# Reshaping a minibinder for a YybH family protein

The target was a YybH family protein from Chitinimonas.

Target sequence: MNRLKLTLALMALLPTPALAETTPAQALSTFLDGISKADRTTVSRVLAADVQIYESGYVERSRDEYLSHHFAADAQFAKSVKTSVLKRNEMRAGDTAIIWSETLTEGTYKGKPVKLFGTETVVLKQAGAEWQIIHLHWSSRKPG

Starting binder sequence: DEEELDEDFDELAEEYFGDAEETEEAREEKREAREFRRELLREFREESEGMSDEEKAELRANNVRQFRIYLELVADDPQQ

Computed backbone of the complex, before any changes:
């Protein structure tokens, strides 16, 4: 009786591998917050080197490509608007996660009113203790 | 550099305004867009002074995206 219980207690003491210190949702939040603060370093750390970013038929095929021109424009736009998440879902399978969201963006950009309904699909992959974005798809429309 | 950016802006304006010679509103939107792109070109010329070719290319691409964002906001959407 004691020998069987001792074996089970010993197995319970084995460390569970810490697959990640953060969650996919936290990594996404870090990325979006980094854009809103024009924090290039933070954004660079969350993006995989070979990230594929799609927006309205345009494509960046690496982190460096996104950071070269798209990031600065996103950061400037983000200063002028506020984005609310209307609906968000997450699916996780092992070291891969997908987060998809519906958003509302409102504000004033360069003197023009902004109201956009957006969709955002993000695929994340675990990299050690962290999650990195490997694919991101943005689309939006004006109200009908 | 500046000439290339101006050509990029011409391509974008044609994409969003095309051949439509329409309403008073459309004419006003085109006029405002021309004023905005002139401001972007002036800012590009001033900011790009002293930059490397790579830095200028990045600044050019950023300005193209800014103008596209502006055009997306102001262009009337015929079926969207």
């Amino acid at each position: 009786m004691n020998r069987l219980k001792l074996t089970l207690a010993l197995m319970a003491l084995l460390p569970t591998p810490a697959l990640a210190e953060t969650t996919p949702a936290q990594a996404l939040s870090t990325f979006l917050d980094g854009i809103s603060k024009a924090d290039r370093t933070t954004v660079s750390r969350v993006l995989a080197a070979d990230v594929q970013i799609y927006e309205s038929g345009y494509v960046e095929r690496s982190r460096d490509e996104y950071l070269s021109h798209h990031f600065a424009a996103d950061a400037q736009f983000a200063k002028s608007v506020k984005t609310s998440v209307l609906k968000r879902n997450e699916m996780r399978a092992g070291d891969t996660a997908i987060i998809w969201s519906e958003t509302l963006t409102e504000g004033t950009y360069k003197g023009k009113p902004v109201k956009l309904f957006g969709t955002e699909t993000v695929v994340l992959k675990q990299a050690g203790a962290e999650w990195q974005i490997i694919h991101l798809h943005w689309s939006s429309r004006k109200p009908g | 550099d500046e000439e290339e950016l101006d050509e990029d802006f011409d391509e974008l304006a044609e994409e969003y305004f095309g051949d439509a010679e329409e309403t008073e509103e459309a004419r006003e939107e085109k006029r405002e867009a021309r004023e905005f792109r002139r401001e972007l070109l002036r800012e590009f010329r001033e900011e790009s002074e002293g930059m490397s070719d790579e830095e200028k290319a990045e600044l050019r691409a950023n300005n193209v995206r800014q103008f596209r964002i502006y055009l997306e906001l102001v262009a009337d959407d015929p079926q969207q």

Every structure and binding outcome described here came from computational prediction, not from measurement.

## Design 1: R68A and E72D

According to the prediction, the binder with R68A and E72D bound worse than the starting design, which remained the incumbent. In the binder's third helix, Arg68 had hydrogen-bonded to and rested against target Tyr58, while the backbone of binder Glu72 had bonded to target Lys142. The variant could not be placed reliably on the target, so the cost of shortening the arginine was only a suspected cause.

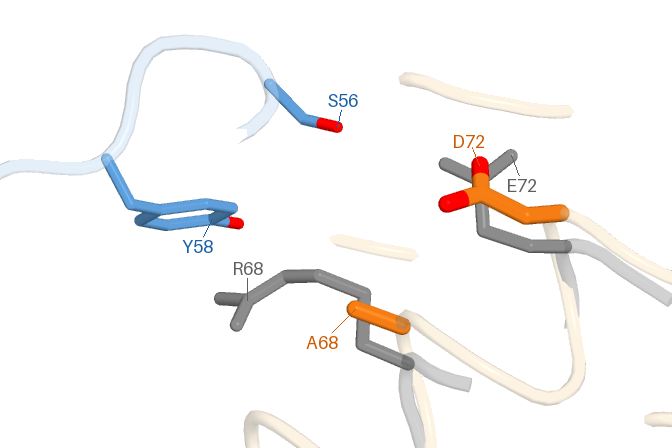
R68A and E72D near target Ser56 and Tyr58, with old side chains in gray, new ones in orange and target residues in blue. These views use one predicted model apiece and draw its polar contacts as dashes; the discussion ignores those that don't recur across predictions.

## Design 2: E15S and I69F

With E15S and I69F, predicted affinity was lower than the incumbent's. Binder Glu15, in the first helix, had only grazed target Tyr58, whereas binder Ile69, in the third, had nestled against target Phe77 and Tyr109. A phenyl ring may have been too bulky there, though no trustworthy binding arrangement emerged to confirm it.

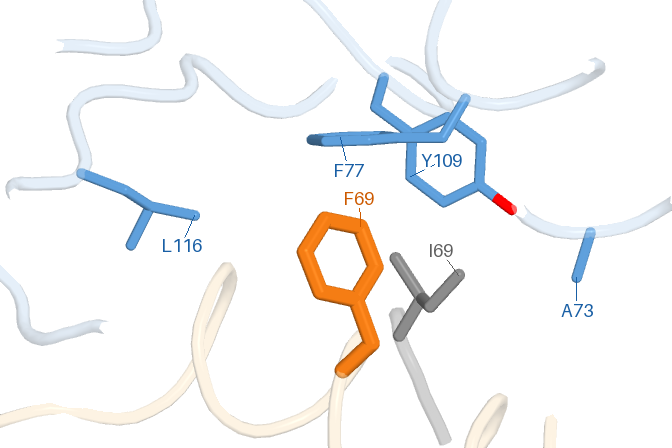
I69F with target Ala73, Phe77, Tyr109 and Leu116.

## Design 3: A61Y and L73M

The complex carrying A61Y and L73M was predicted to hold together far less tightly than the incumbent's. Along the binder's third helix, Ala61 had touched target His69, and Leu73 had lain against target Tyr109 and Val114. The new geometry was uncertain, but tyrosine may have crowded a spot suited to a small residue.

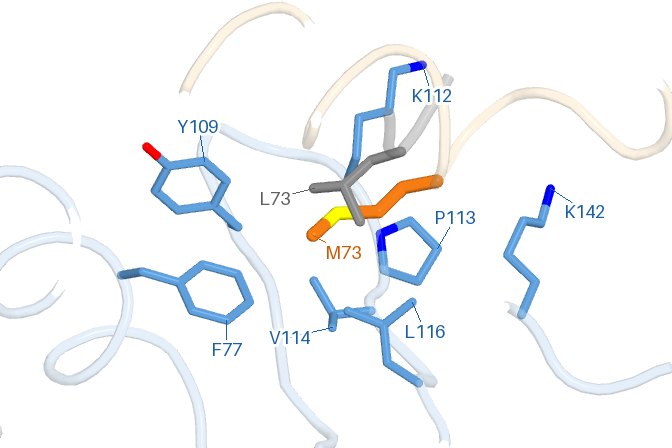
L73M among target residues including Phe77, Tyr109, Val114 and Leu116.

## Design 4: R65W

The binder with R65W was expected to bind more avidly than the incumbent, and replaced it. In the binder's third helix, Arg65 had formed salt bridges with target Glu55 and Glu60, hydrogen-bonded to target His70 and touched target Ala73. Tryptophan instead lay against target Glu55, Tyr58, His69 and His70. Nearby, binder Asn62 gained a hydrogen bond to the backbone of target His69, and binder Ile69 reached target Ala73.

This change came alone, so it earned the credit. Salt bridges compete with water, and a broad ring among the target's aromatic side chains was plausibly worth more.

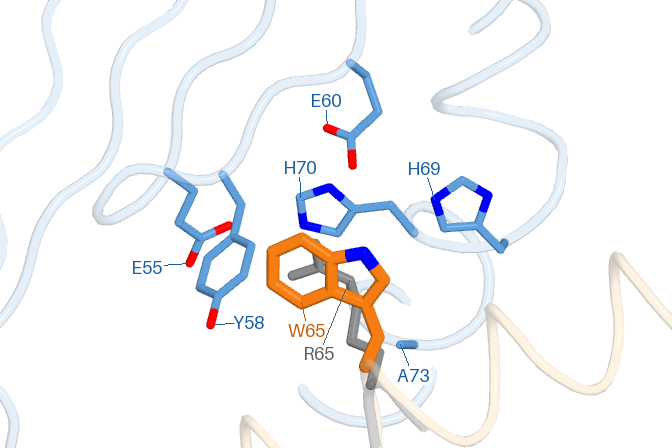
R65W with target Glu55, Tyr58, Glu60, His69, His70 and Ala73.

## Design 5: E32K, E72M and L73I

Here E32K, E72M and L73I lowered predicted binding, and the incumbent stayed. In the binder's second helix, Glu32 had made a salt bridge with target Lys112; lysine put like charges together instead, a likely penalty. Binder Met72 only skimmed the surface, as the glutamate had. Binder Ile73 kept leucine's contacts with target Tyr109 and Val114, traded target Leu116 for Phe77, and added a backbone hydrogen bond to target Lys142.

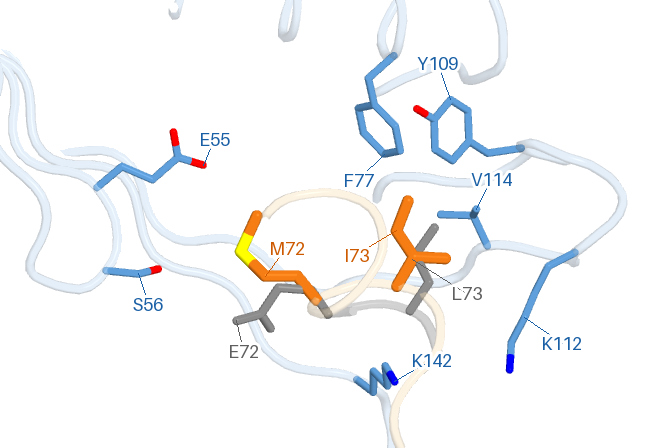
L73I and E72M with target residues including Glu55, Phe77, Tyr109, Val114 and Lys142.

## Design 6: Q66E and E72K

The prediction flagged Q66E with E72K as probably tighter than the incumbent, and both third-helix changes were kept. Binder Glu72 had hardly reached target Lys142. Lysine lay along target Leu116, hydrogen-bonded to the backbone of target Ser140 and bonded through its own backbone to target Lys142. Its long hydrocarbon stem and hydrogen-donating tip seemed to suit that mixed surface. Binder position 66 made only glancing contact before and after, but its share of the gain could not be separated.

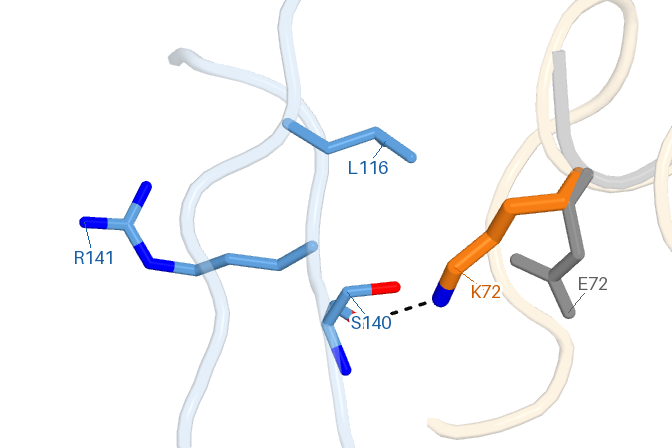
E72K beside target Leu116, Ser140 and Arg141.

## Design 7: E28Q, A61S and L73I

The variant with E28Q, A61S and L73I bound better than the incumbent, according to the prediction, and took its place. Binder Ser61 still touched target His69 and added a hydrogen bond to its backbone. Binder Asn62 shifted from that backbone to those of target Ser68, His70 and Ala72. Binder position 28, in the second helix, had no lasting contact in either form.

Binder Ile73 picked up target Phe77 while leaving target Lys112 and Leu116. Since L73I had also appeared in a losing design, the hydrogen bonds around the serine were a tempting, though unproven, explanation.

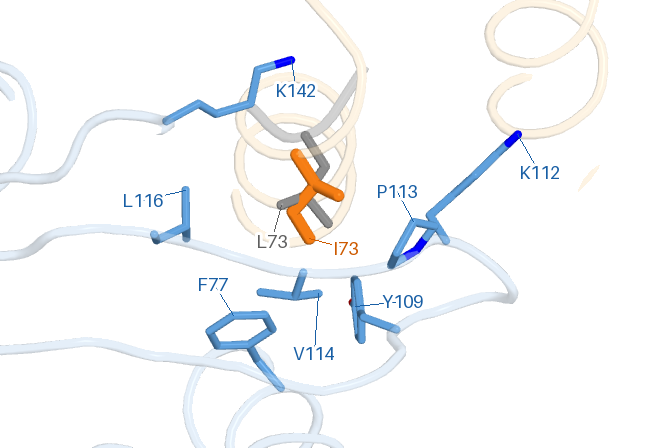
L73I with target residues including Phe77, Tyr109, Lys112, Val114 and Leu116.

## Design 8: E58K, E66R and I69V

With E58K, E66R and I69V, all in the third helix, the modelled complex was much looser than the incumbent's. Binder Glu66 had by now formed a salt bridge with target Lys110; arginine brought a positive charge beside that lysine, despite finding a hydrogen bond to target Gln76. The smaller binder Val69 lost target Ala73, and binder Lys58 lost target His69. Binder Ser61 and Asn62 also gave up hydrogen bonds. Repulsion and poorer fit could both have contributed.

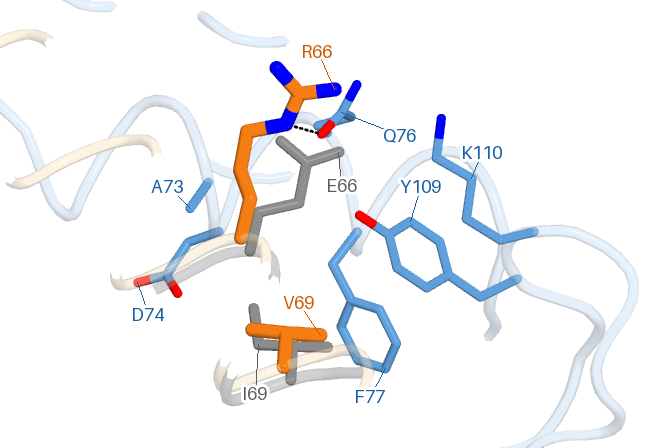
I69V and E66R near target Ala73, Asp74, Gln76, Phe77, Tyr109 and Lys110.

## Design 9: K72Y and A75L

The binder with K72Y and A75L was expected to bind far less avidly than the incumbent. Tyrosine surrendered lysine's hold on target Leu116 and Ser140 and merely brushed target Lys142. Binder Leu75, in the loop after the third helix, gained contact with target Lys112, but binder Ile73 slipped off target Tyr109 and Val114. The bulkier pair apparently unseated this end of the helix.

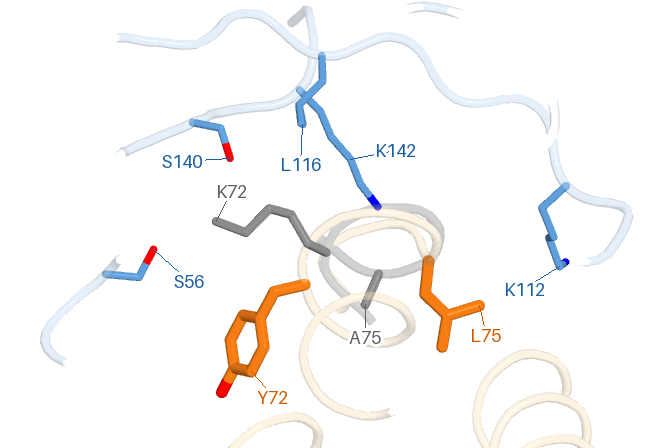
K72Y and A75L with target Ser56, Lys112, Leu116, Ser140 and Lys142.

## Design 10: A57S and N62Q

Here A57S and N62Q sharply lowered predicted binding relative to the incumbent. Binder Gln62 still touched target His69 and Ala72 but lacked asparagine's hydrogen bonds to the backbone of target Ser68, His70 and Ala72. Binder position 57, earlier in the same helix, lost just a faint contact with target His69. Glutamine carries the same amide one carbon farther out, which suggested that reach mattered.

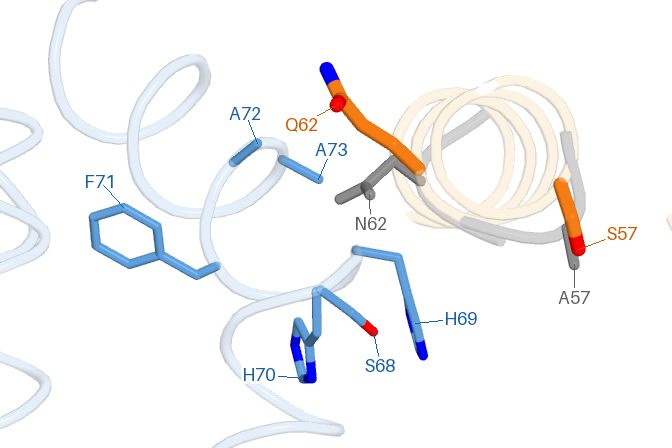
N62Q and A57S beside target Ser68 through Ala73.

## Design 11: E32D and V74I

E32D with V74I was computed to be probably tighter than the incumbent, and became the new one. Both changes bordered target Lys112. Binder Asp32 preserved the salt bridge and also pressed against the lysine, while binder Ile74, at the end of the third helix, leaned on it as valine had. A snugger fit around that lysine may have explained the gain.

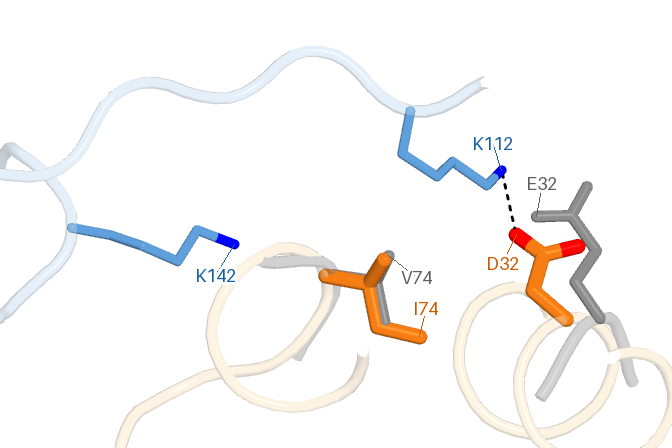
V74I and E32D with target Lys112 and Lys142.

## Design 12: N62T and F67Y

According to the prediction, the N62T and F67Y variant bound worse than the incumbent. Binder Asn62 had hydrogen-bonded to the backbone of target Ser68, His70, Ala72 and Ala73. Threonine bonded only to the backbone of target His69, which binder Ser61 released. Binder position 67, also in the third helix, had no persistent target contact with either ring, making the lost network the likelier cause.

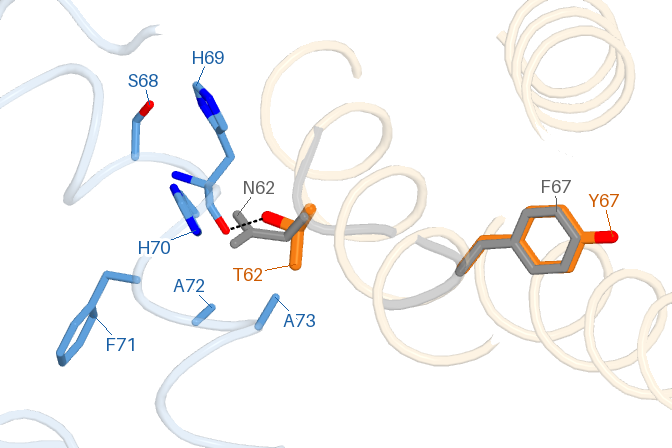
N62T and F67Y with target Ser68 through Ala73.

## Design 13: E22D and I74V

For E22D with I74V, predicted affinity was similar to that of the incumbent, which was retained. Binder position 22 sat in a loop without stable target contact, and valine at binder position 74 still met target Lys112. Binder Lys72 moved from target Leu116 and Ser140 to target Ser56, and binder Glu29 gained a salt bridge with target Lys112. The tolerated return to valine hinted that E32D had mattered more in design 11.

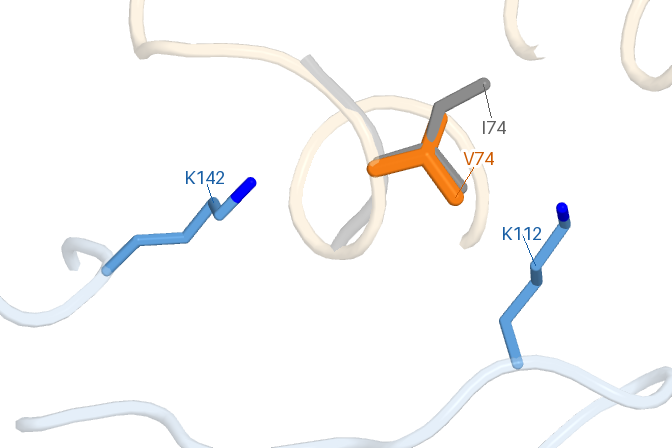
I74V near target Lys112 and Lys142.

## Design 14: F36I and N62T

The complex with F36I and N62T was modelled as far less tight than the incumbent's. In the binder's second helix, Ile36 touched target Lys110 as phenylalanine had. Binder Thr62 again bonded only to the backbone of target His69, and binder Ser61 and Lys72 lost their bonds to the target backbone. Threonine's short, branched side chain probably could not stand in for an amide that both donates and accepts hydrogen bonds over a wider span.

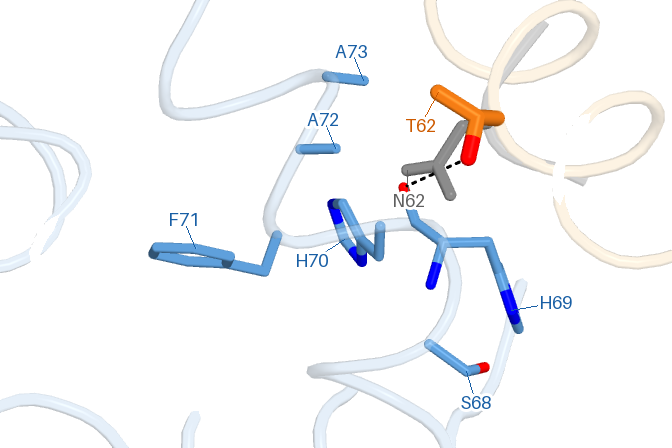
N62T alongside target Ser68 through Ala73.

## Design 15: D19H, N62T and I74V

The binder with D19H, N62T and I74V was expected to bind much less avidly than the incumbent. Binder loop position 19 never settled on the target, and binder Val74 kept its contact with target Lys112 while adding a backbone bond to target Lys142. The asparagine network disappeared again, and binder Lys72 left target Leu116 and Ser140. That lysine movement had been tolerated in design 13, so suspicion fell mainly on threonine.

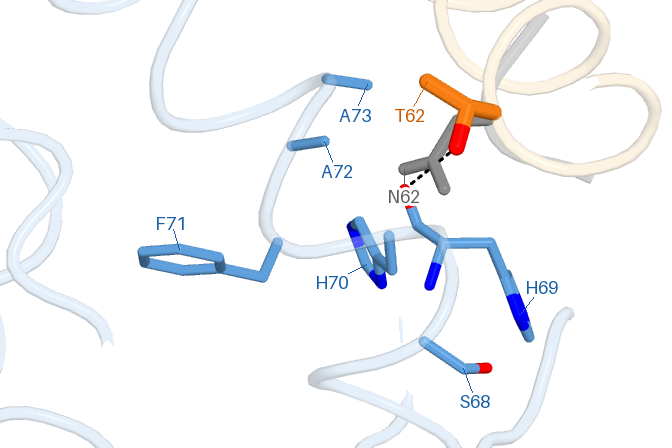
N62T with the target stretch from Ser68 to Ala73.

## Design 16: N62T and I74V

Here N62T and I74V greatly lowered computed binding against the incumbent, showing that the previous drop had not required D19H. Binder Val74 still met target Lys112, but binder Thr62 reduced the asparagine network to a bond with target His69, and binder Ser61 and Lys72 let go of the target backbone. The contacts did not fully explain why design 12 had suffered less, although it had kept the bond to target Ser140.

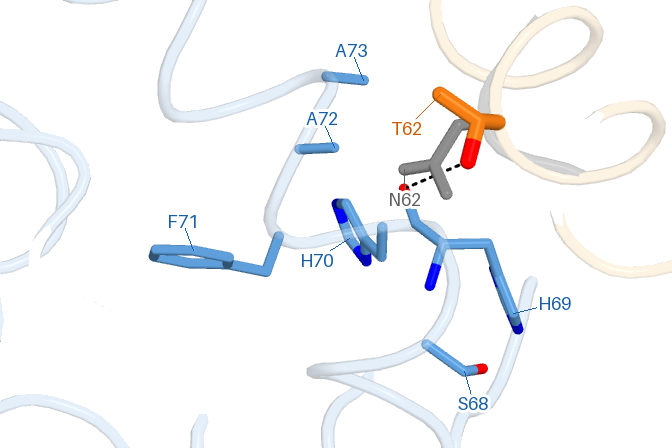
N62T near target Ser68, His69, His70, Phe71, Ala72 and Ala73.

## Design 17: E58F and E66A

The prediction marked E58F with E66A as probably looser than the incumbent. Binder Phe58 kept glutamate's contact with target Ser68 and added target His69, while binder Ala66 scarcely reached target Ala73, where glutamate had rested. Losing that packing, or negative charge near target Lys110, may have outweighed anything the ring offered.

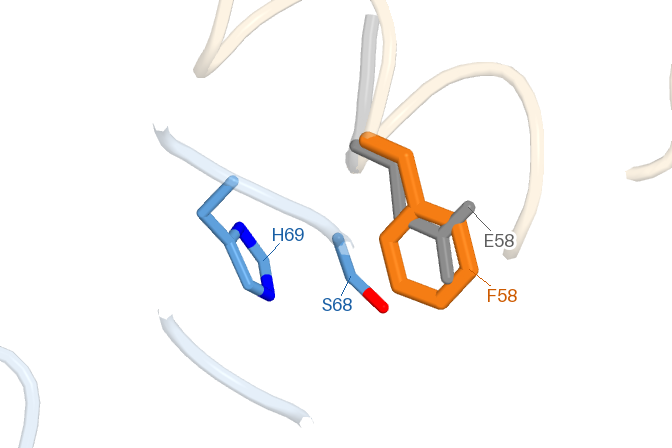
E58F beside target Ser68 and His69.

## The best design

Design 11 finished as the incumbent, with a confidently modelled interface and far better predicted binding than the start. It carried E28Q, E32D, A61S, R65W, Q66E, E72K, L73I and V74I.

Final binder sequence: DEEELDEDFDELAEEYFGDAEETEEARQEKRDAREFRRELLREFREESEGMSDEEKAELRSNNVWEFRIYLKIIADDPQQ

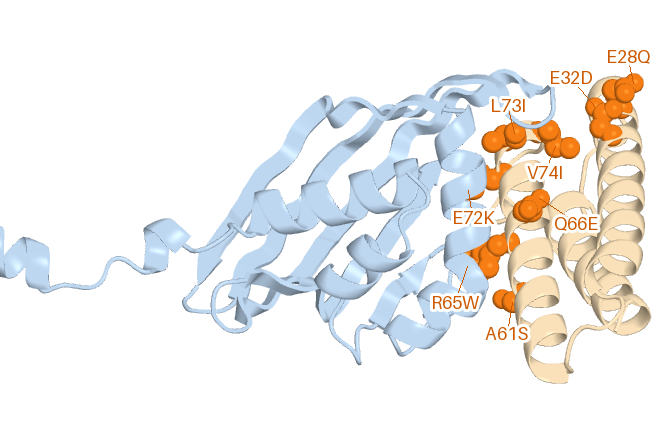
The whole final complex, with the target in pale blue, the binder in pale orange and side chains that differ from the start as orange spheres.

## What this target wants from a binder

The predictions favored an interface carried by the binder's third helix. The clearest preference was tryptophan at binder position 65, against target Glu55, Tyr58 and His70. Other preferences were inferred from grouped changes. The strongest was asparagine at binder position 62, beside a small serine at 61, both hydrogen-bonding to the target backbone between Ser68 and Ala73.

Farther along, the favored binder had Arg68 against target Tyr58, Ile69 against target Ala73, Phe77 and Tyr109, and Ile73 against target Tyr109 and Val114. Lysine suited binder position 72, spanning target Leu116 and Ser140, and either isoleucine or valine served at binder position 74. Acidic residues were favored at binder positions 32 and 66, near target Lys112 and Lys110 respectively.

The predictions argued against positive charge at binder positions 32 and 66, and against threonine or glutamine at 62. More tentatively, they disfavored tyrosine at binder positions 61 and 72, trimming binder Arg68, and making binder Ile69 either larger or smaller.